# Nanobody mutations against a DUF1292 protein

The target is a DUF1292 domain-containing protein from Halothiobacillus.

Target sequence: MTMASKILSIMPADDWYALISDEDEGIGYEPLTCFALVQTEEEGVLSTEVRPMVWADTAVMFADEIEGFMDLERIEEIGDDDDFDLDEEEQ

Starting nanobody, numbered sequentially along the chain: QLQLVESGGGLVQAGGSMRLSCAASGSTISGLFGWHRQAPGKQRELVAAILDSFAFYDDSVKGRFTISRDNTKNTVYLQMNSLKVEDTAVYYCARLGIYKGAEQYWGQGTQVTVSS

This is the structural model for those sequences.
């Protein structure tokens, strides 16, 4: 019996990246489009999970289903440029 | 290893308020945290979740419950207002996975009973 899934909601994923390994290119960082709250039904039992999504080729897809997916990482950019003196960090 | 301990449950009259706490040890509370509940004879259901500054709420509690976190106390909270009898359940705090196959960590649960 194939599981049925649907997206109930999406959540922001600013600064989140999927780490995807490729034997020839090494580890790539792909920014997430969002996190999705996904409901899955299996044999009448509903479950809910959060899954990461990325833009790949012509569609948004679940990052954790991409071949080579390793992990997620949050990488914040340094600073609110408006309120932050960047010169101090480059000394 | 991450350990989660809920507190704050108990007996409250309908219309009342209650705040649940989920103290984390062994790791920080970064990541996706959720409050789930399980009423007798029902499946465990997600009530609220928080990731960074974004919060999600089940429609049945929206406007009445608020999830928050305090990184300095390494604690996640669920403020429950305007409680109803149907909110009666065991409430669980969890650090949820944010991708397929990620480990989840669950607390032991705390009973919330709302009397009419």
């Amino acid at each position: 019996m194939t599981m049925a899934s649907k997206i109930l909601s999406i959540m922001p994923a600013d600064d989140w990246y999927a780490l995807i390994s490729d034997e020839d290119e090494g580890i790539g960082y792909e920014p997430l489009t969002c996190f999705a709250l996904v409901q899955t039904e299996e044999e009448g039992v509903l479950s809910t999970e959060v899954r990461p999504m990325v833009w790949a080729d012509t569609a948004v897809m679940f990052a954790d289903e991409i071949e080579g997916f390793m992990d997620l990482e949050r990488i914040e950019e340094i600073g609110d440029d408006d309120d932050f003196d960047l010169d101090e960090e480059e000394q | 290893q991450l350990q989660l301990v809920e507190s704050g449950g108990g007996l409250v009259q309908a219309g009342g308020s209650m705040r649940l706490s989920c103290a984390a040890s062994g790791s920080t509370i970064s990541g996706l945290f959720g409050w789930h509940r399980q009423a007798p004879g029902k499946q465990r259901e997600l009530v609220a979740a928080i990731l960074d500054s974004f919060a999600f709420y089940d429609d049945s509690v929206k406007g009445r419950f608020t999830i928050s976190r305090d990184n300095t106390k390494n604690t996640v909270y669920l403020q429950m207002n305007s409680l109803k009898v149907e909110d009666t359940a065991v409430y669980y705090c969890a650090r949820l996975g944010i991708y397929k196959g990620a480990e989840q960590y669950w607390g032991q649960g705390t009973q919330v009973t709302v009397s009419s």

All structures and outcomes here are computed predictions, untested by experiment.

## Design 1

Problem: How does the binder respond to D52G in CDR2 with Y99D in CDR3?

Solution: It is inferior by the score, with no reliable placement on the target. The mutations remove Asp52's salt bridge to target Arg74 and Tyr99's ring against target Pro52, Asp64, Phe69 and Leu72. Either could be responsible.

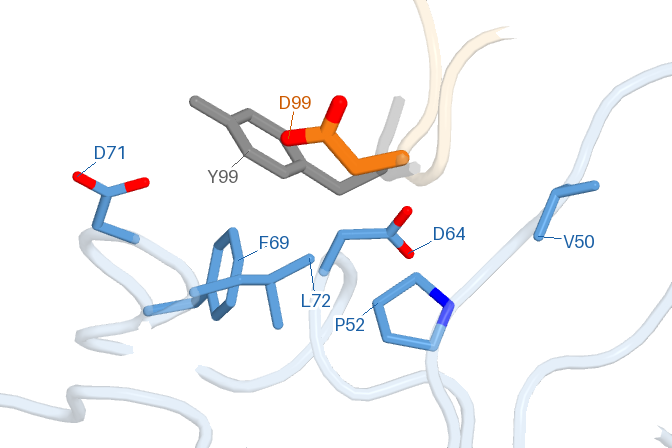
Y99D, with the old side chain gray, the new one orange, and target residues including Pro52, Asp64 and Phe69 blue. Here and below, any dashes link polar atoms that lie close in one sampled model; some don't hold up in repeat predictions, and the text doesn't count them.

## Design 2

Problem: What does Y99G do alone?

Solution: The modelled interface deteriorates. Gly99 makes a backbone hydrogen bond with target Val50, and contacts appear elsewhere, but these apparently cannot replace the ring's packing.

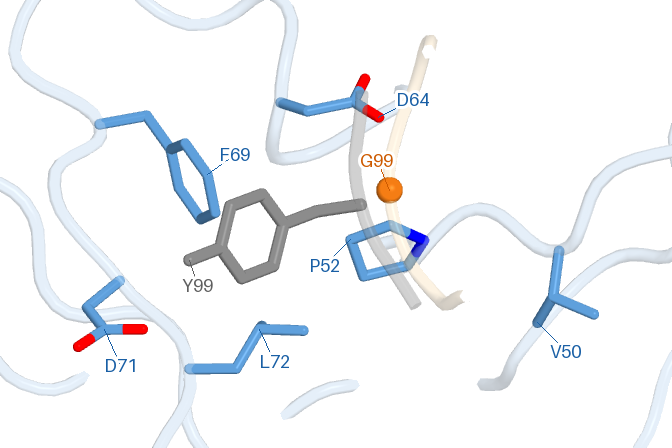
Y99G beside target Val50, Pro52 and Phe69.

## Design 3

Problem: How does L51K in CDR2 fare?

Solution: It brings a predicted loss. Lysine keeps leucine's contact with target Phe35 and adds target Met11, but a charge probably suits these nonpolar neighbours poorly.

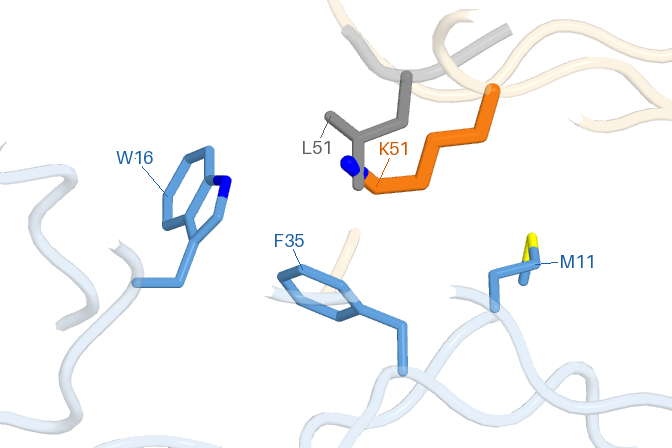
L51K near target Met11, Trp16 and Phe35.

## Design 4

Problem: What follows from pairing I98L and K100E in CDR3?

Solution: The score is about level, so the parent sequence stays. Leu98 keeps target Trp16 and trades target Leu72 for Phe35. Glu100 retains the backbone hydrogen bond to target Asp64 and gains a salt bridge to target Arg51, but puts its negative charge near that aspartate.

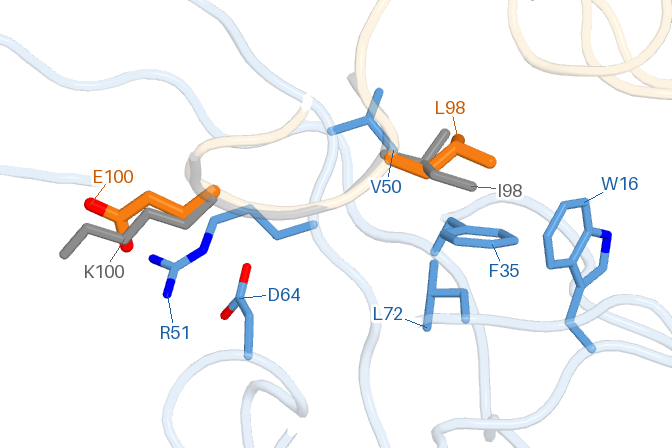
I98L and K100E with target Trp16, Phe35, Arg51 and Asp64.

## Design 5

Problem: How does D52E with Y99I compare?

Solution: This design is inferior by the score. Glu52 preserves the salt bridge to target Arg74, and Ile99 touches the same residues as tyrosine, so the contacts leave the loss unexplained.

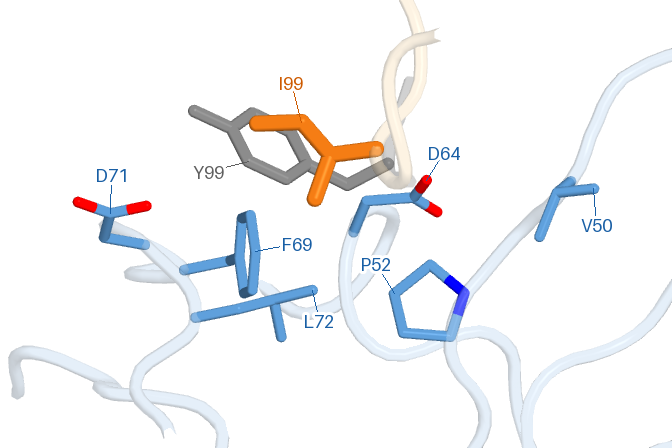
Y99I among target Pro52, Asp64, Phe69 and Leu72.

## Design 6

Problem: What happens with L51P?

Solution: The predicted loss is large, and the binding arrangement becomes uncertain. Proline replaces the leucine that rests on target Phe35, and its constrained backbone may distort CDR2.

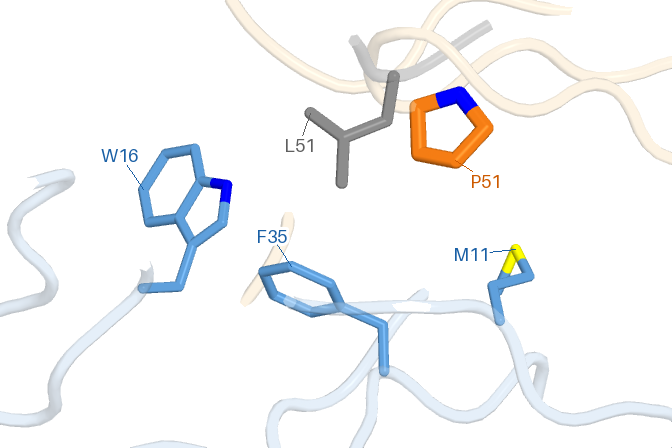
L51P near target Met11, Trp16 and Phe35.

## Design 7

Problem: What does I98L do by itself?

Solution: The modelled interface improves, and I98L enters the parent sequence. Leucine keeps target Trp16 and Leu72 and also reaches target Phe35, while binder Tyr99 gains target Asp71. Branching farther from the backbone may fit this hydrophobic patch better. K100E therefore seems to cancel the benefit in design 4.

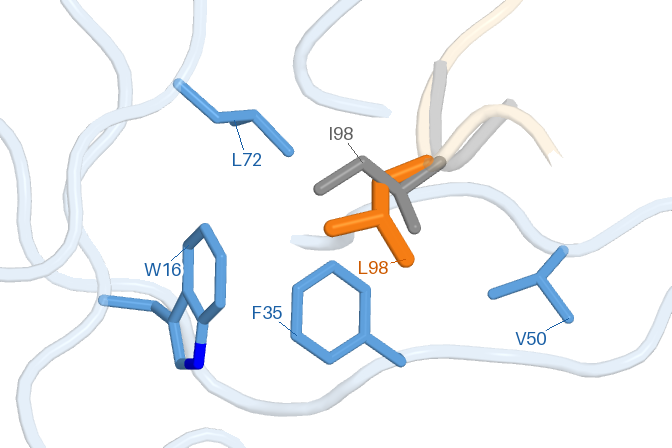
I98L among target Trp16, Phe35, Val50 and Leu72.

## Design 8

Problem: How do F56P in CDR2 and G97Y in CDR3 fare together?

Solution: The design is far inferior by the score and cannot be placed reliably. In the parent sequence, Phe56 lies against target Ser9 and Leu37, and Gly97 grazes target Val50. Lost packing, backbone strain or crowding could each contribute.

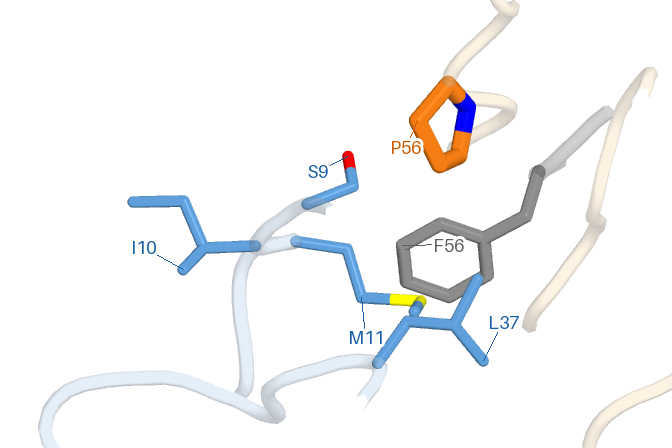
F56P beside target Ser9, Met11 and Leu37.

## Design 9

Problem: What about F56Q with Y99S?

Solution: A large predicted loss follows, with no dependable model of the complex. Smaller polar side chains replace Phe56, which meets target Leu37, and Tyr99, which covers the patch around target Phe69 and hydrogen-bonds to target Asp71. Their effects cannot be separated.

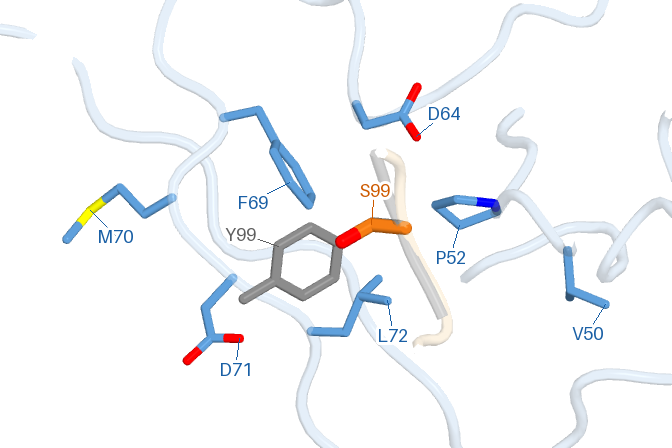
Y99S near target Pro52, Phe69 and Asp71.

## Design 10

Problem: What is the effect of G31S in CDR1?

Solution: It yields a predicted gain and is carried forward. Neither residue contacts the target consistently, but neighbouring binder Ser30 now meets target Trp16 and hydrogen-bonds to target Arg74. Serine, being less flexible than glycine, may steady the loop.

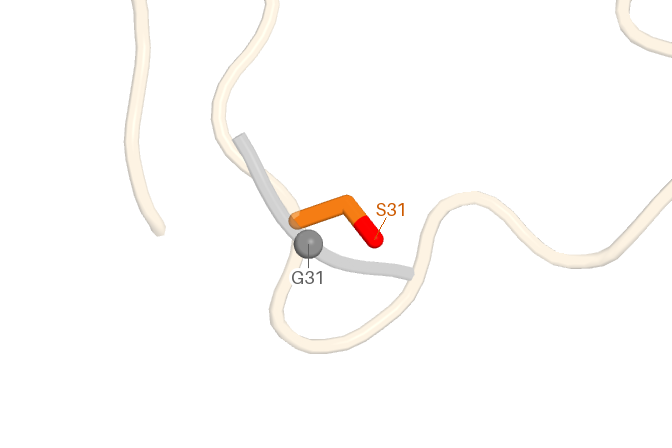
G31S, with no target residue close enough to draw.

## Design 11

Problem: How does L98F compare?

Solution: The modelled interface deteriorates sharply. Phenylalanine retains target Trp16 and Phe35 and touches target Leu72, which leucine no longer reaches in the parent sequence. Contacts alone do not explain this; the ring may be too bulky.

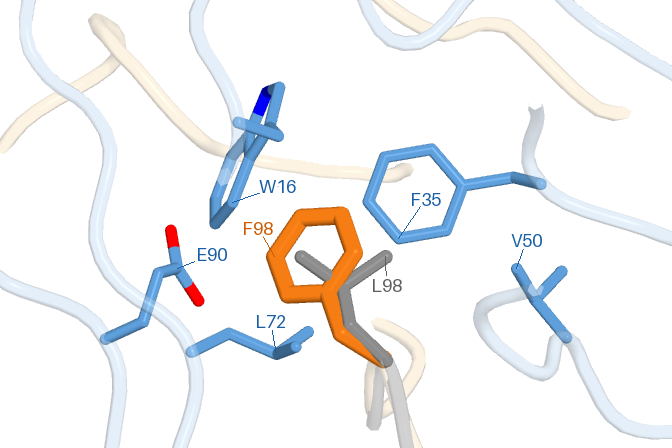
L98F among target Trp16, Phe35 and Leu72.

## Design 12

Problem: What results from L51I with G97K?

Solution: The pair is inferior by the score. Ile51 adds target Met11 to Phe35, and Lys97 forms a salt bridge with target Glu49, but binder Ser30 loses its hydrogen bond to target Arg74. Added contacts need not mean a better fit.

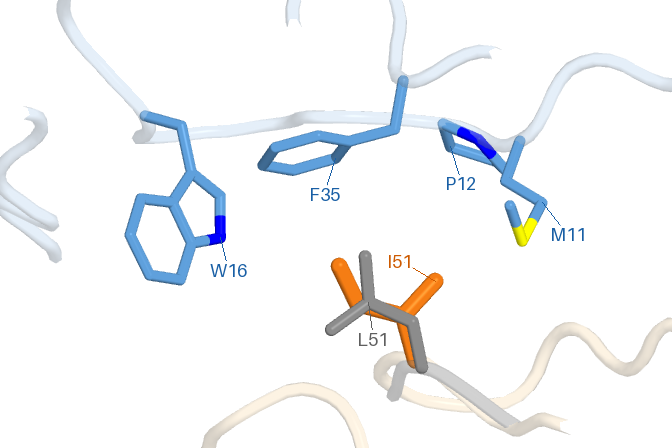
L51I near target Met11 and Phe35.

## Design 13

Problem: How does L98Y fare?

Solution: It causes a large predicted loss, although tyrosine still meets target Trp16 and Phe35. Together with L98F, this suggests that the site accommodates leucine better than an aromatic ring.

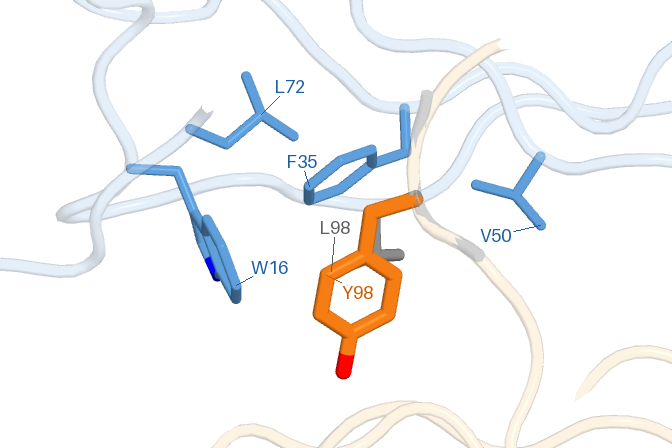
L98Y beside target Trp16 and Phe35.

## Design 14

Problem: What does F54L in CDR2 do?

Solution: It is far inferior by the score. Leucine touches target Met11 and Pro12 just as phenylalanine does, so the contacts offer no clear reason.

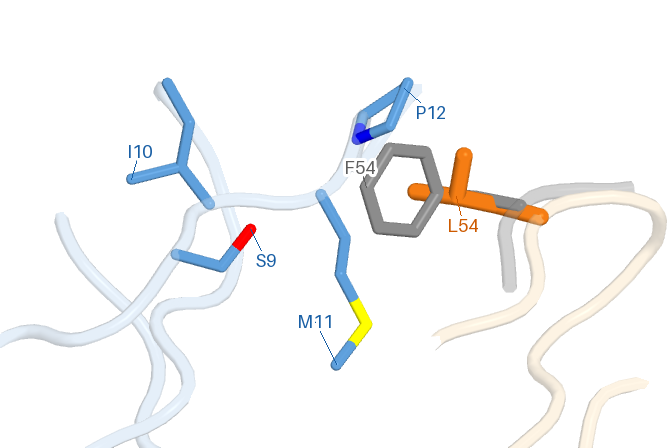
F54L beside target Met11 and Pro12.

## Design 15

Problem: What happens when F54G accompanies Y99F?

Solution: The prediction hardly changes, and neither mutation is kept. Gly54 only brushes target Met11, but binder Leu51 now reaches that residue and binder Ser53 hydrogen-bonds to the backbone of target Pro12, perhaps compensating. Phe99 retains tyrosine's packing partners except target Asp71.

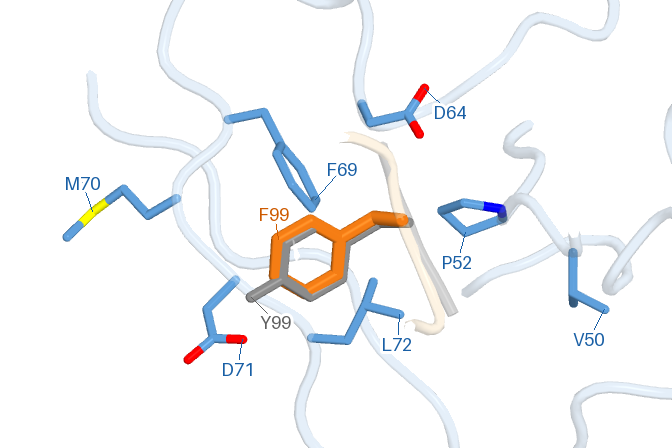
Y99F among target Pro52, Phe69 and Asp71.

## Design 16

Problem: How does S30W in CDR1 compare?

Solution: It scores about the same, leaving the parent sequence in place. Tryptophan leans on target Arg74, giving up serine's hydrogen bond there and its contact with target Trp16. Binder Asp52 loses its salt bridge, while binder Gln43 gains target Val45. These changes may balance.

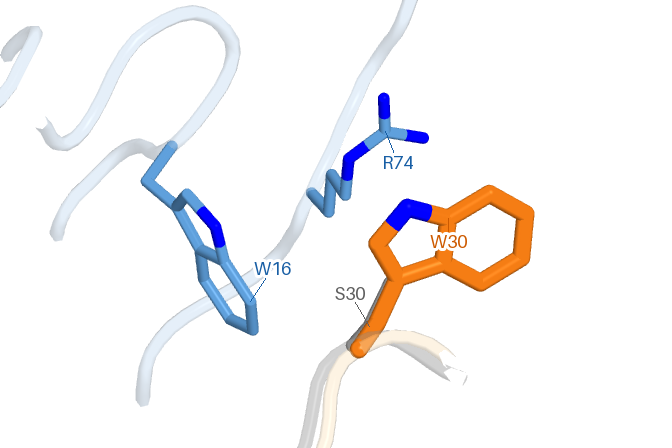
S30W beside target Trp16 and Arg74.

## Design 17

Problem: What follows from F54H with Y99F?

Solution: The modelled interface deteriorates. His54 keeps target Pro12 but loses Met11, Phe99 loses target Asp71, and binder Ser30 releases target Trp16 and Arg74. Since design 15 also carries Y99F, the difference between them points to histidine.

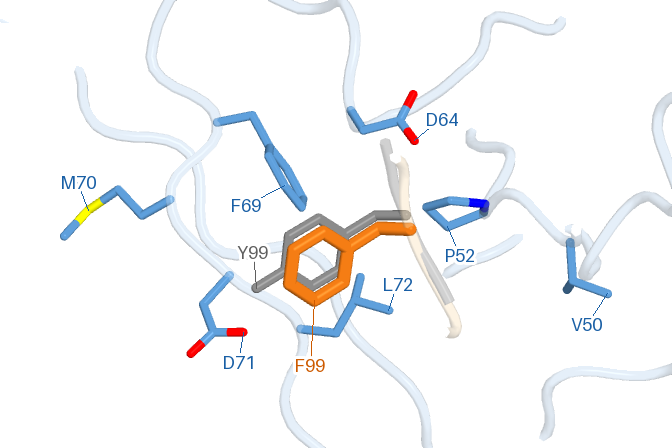
Y99F near target Asp64, Phe69 and Asp71.

## Design 18

Problem: How do S30N and L32A in CDR1 fare together?

Solution: The design is superior by the score, and both are kept. Asn30 preserves serine's contacts with target Trp16 and Arg74, while Ala32 largely withdraws from target Val50. Binder Gln43, Ala49 and Leu51 gain packing against target Leu46, Leu37 and Met11, respectively, although Tyr99 loses its hydrogen bond to target Asp71. The binder may settle differently, but neither mutation can be credited alone.

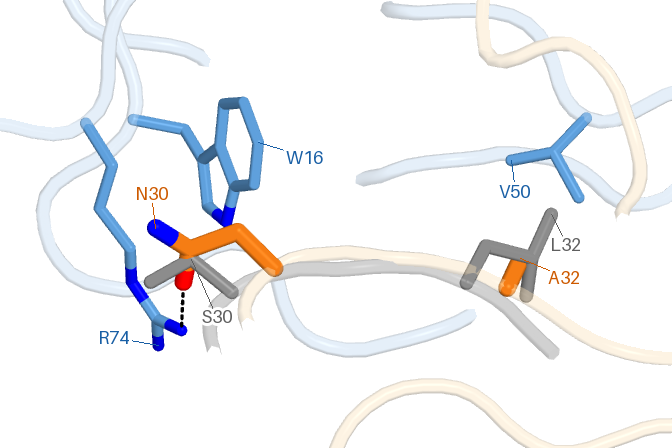
S30N and L32A with target Trp16, Val50 and Arg74.

## What this target wants from a binder

Design 18 is the best overall. It carries S30N, G31S, L32A and I98L, has a confidently modelled interface, and is far superior to the start by the score.

Final sequence: QLQLVESGGGLVQAGGSMRLSCAASGSTINSAFGWHRQAPGKQRELVAAILDSFAFYDDSVKGRFTISRDNTKNTVYLQMNSLKVEDTAVYYCARLGLYKGAEQYWGQGTQVTVSS

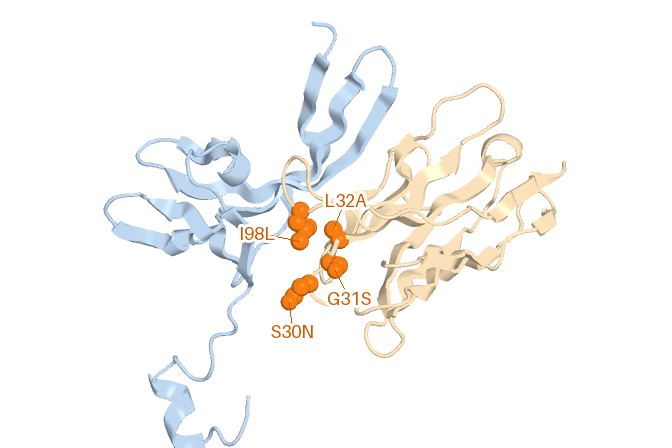
The final complex, with the target pale blue, the binder pale orange and side chains that differ from the start as orange spheres.

The predictions favor a closely fitted hydrophobic centre. In CDR3, that means Leu98 against target Trp16, Phe35 and Val50, and an aromatic residue at 99 against target Pro52, Phe69 and Leu72. Binder Gly97 and Tyr99 also form backbone hydrogen bonds with target Val50. In CDR2, they favor Leu51 against target Met11 and Phe35, Phe54 against target Met11 and Pro12, and probably Phe56 against target Leu37.

Around this centre, the favored design addresses target Arg74 with acidic Asp52 and polar Asn30, and has small residues, serine and alanine, at binder positions 31 and 32.

The predictions argue against aromatic rings at binder position 98, lysine or proline at 51, glycine at 99, and leucine or histidine at 54, although glycine at 54 is tolerated alongside Y99F. Designs that add salt bridges from positions 97 or 100 bring no predicted gain.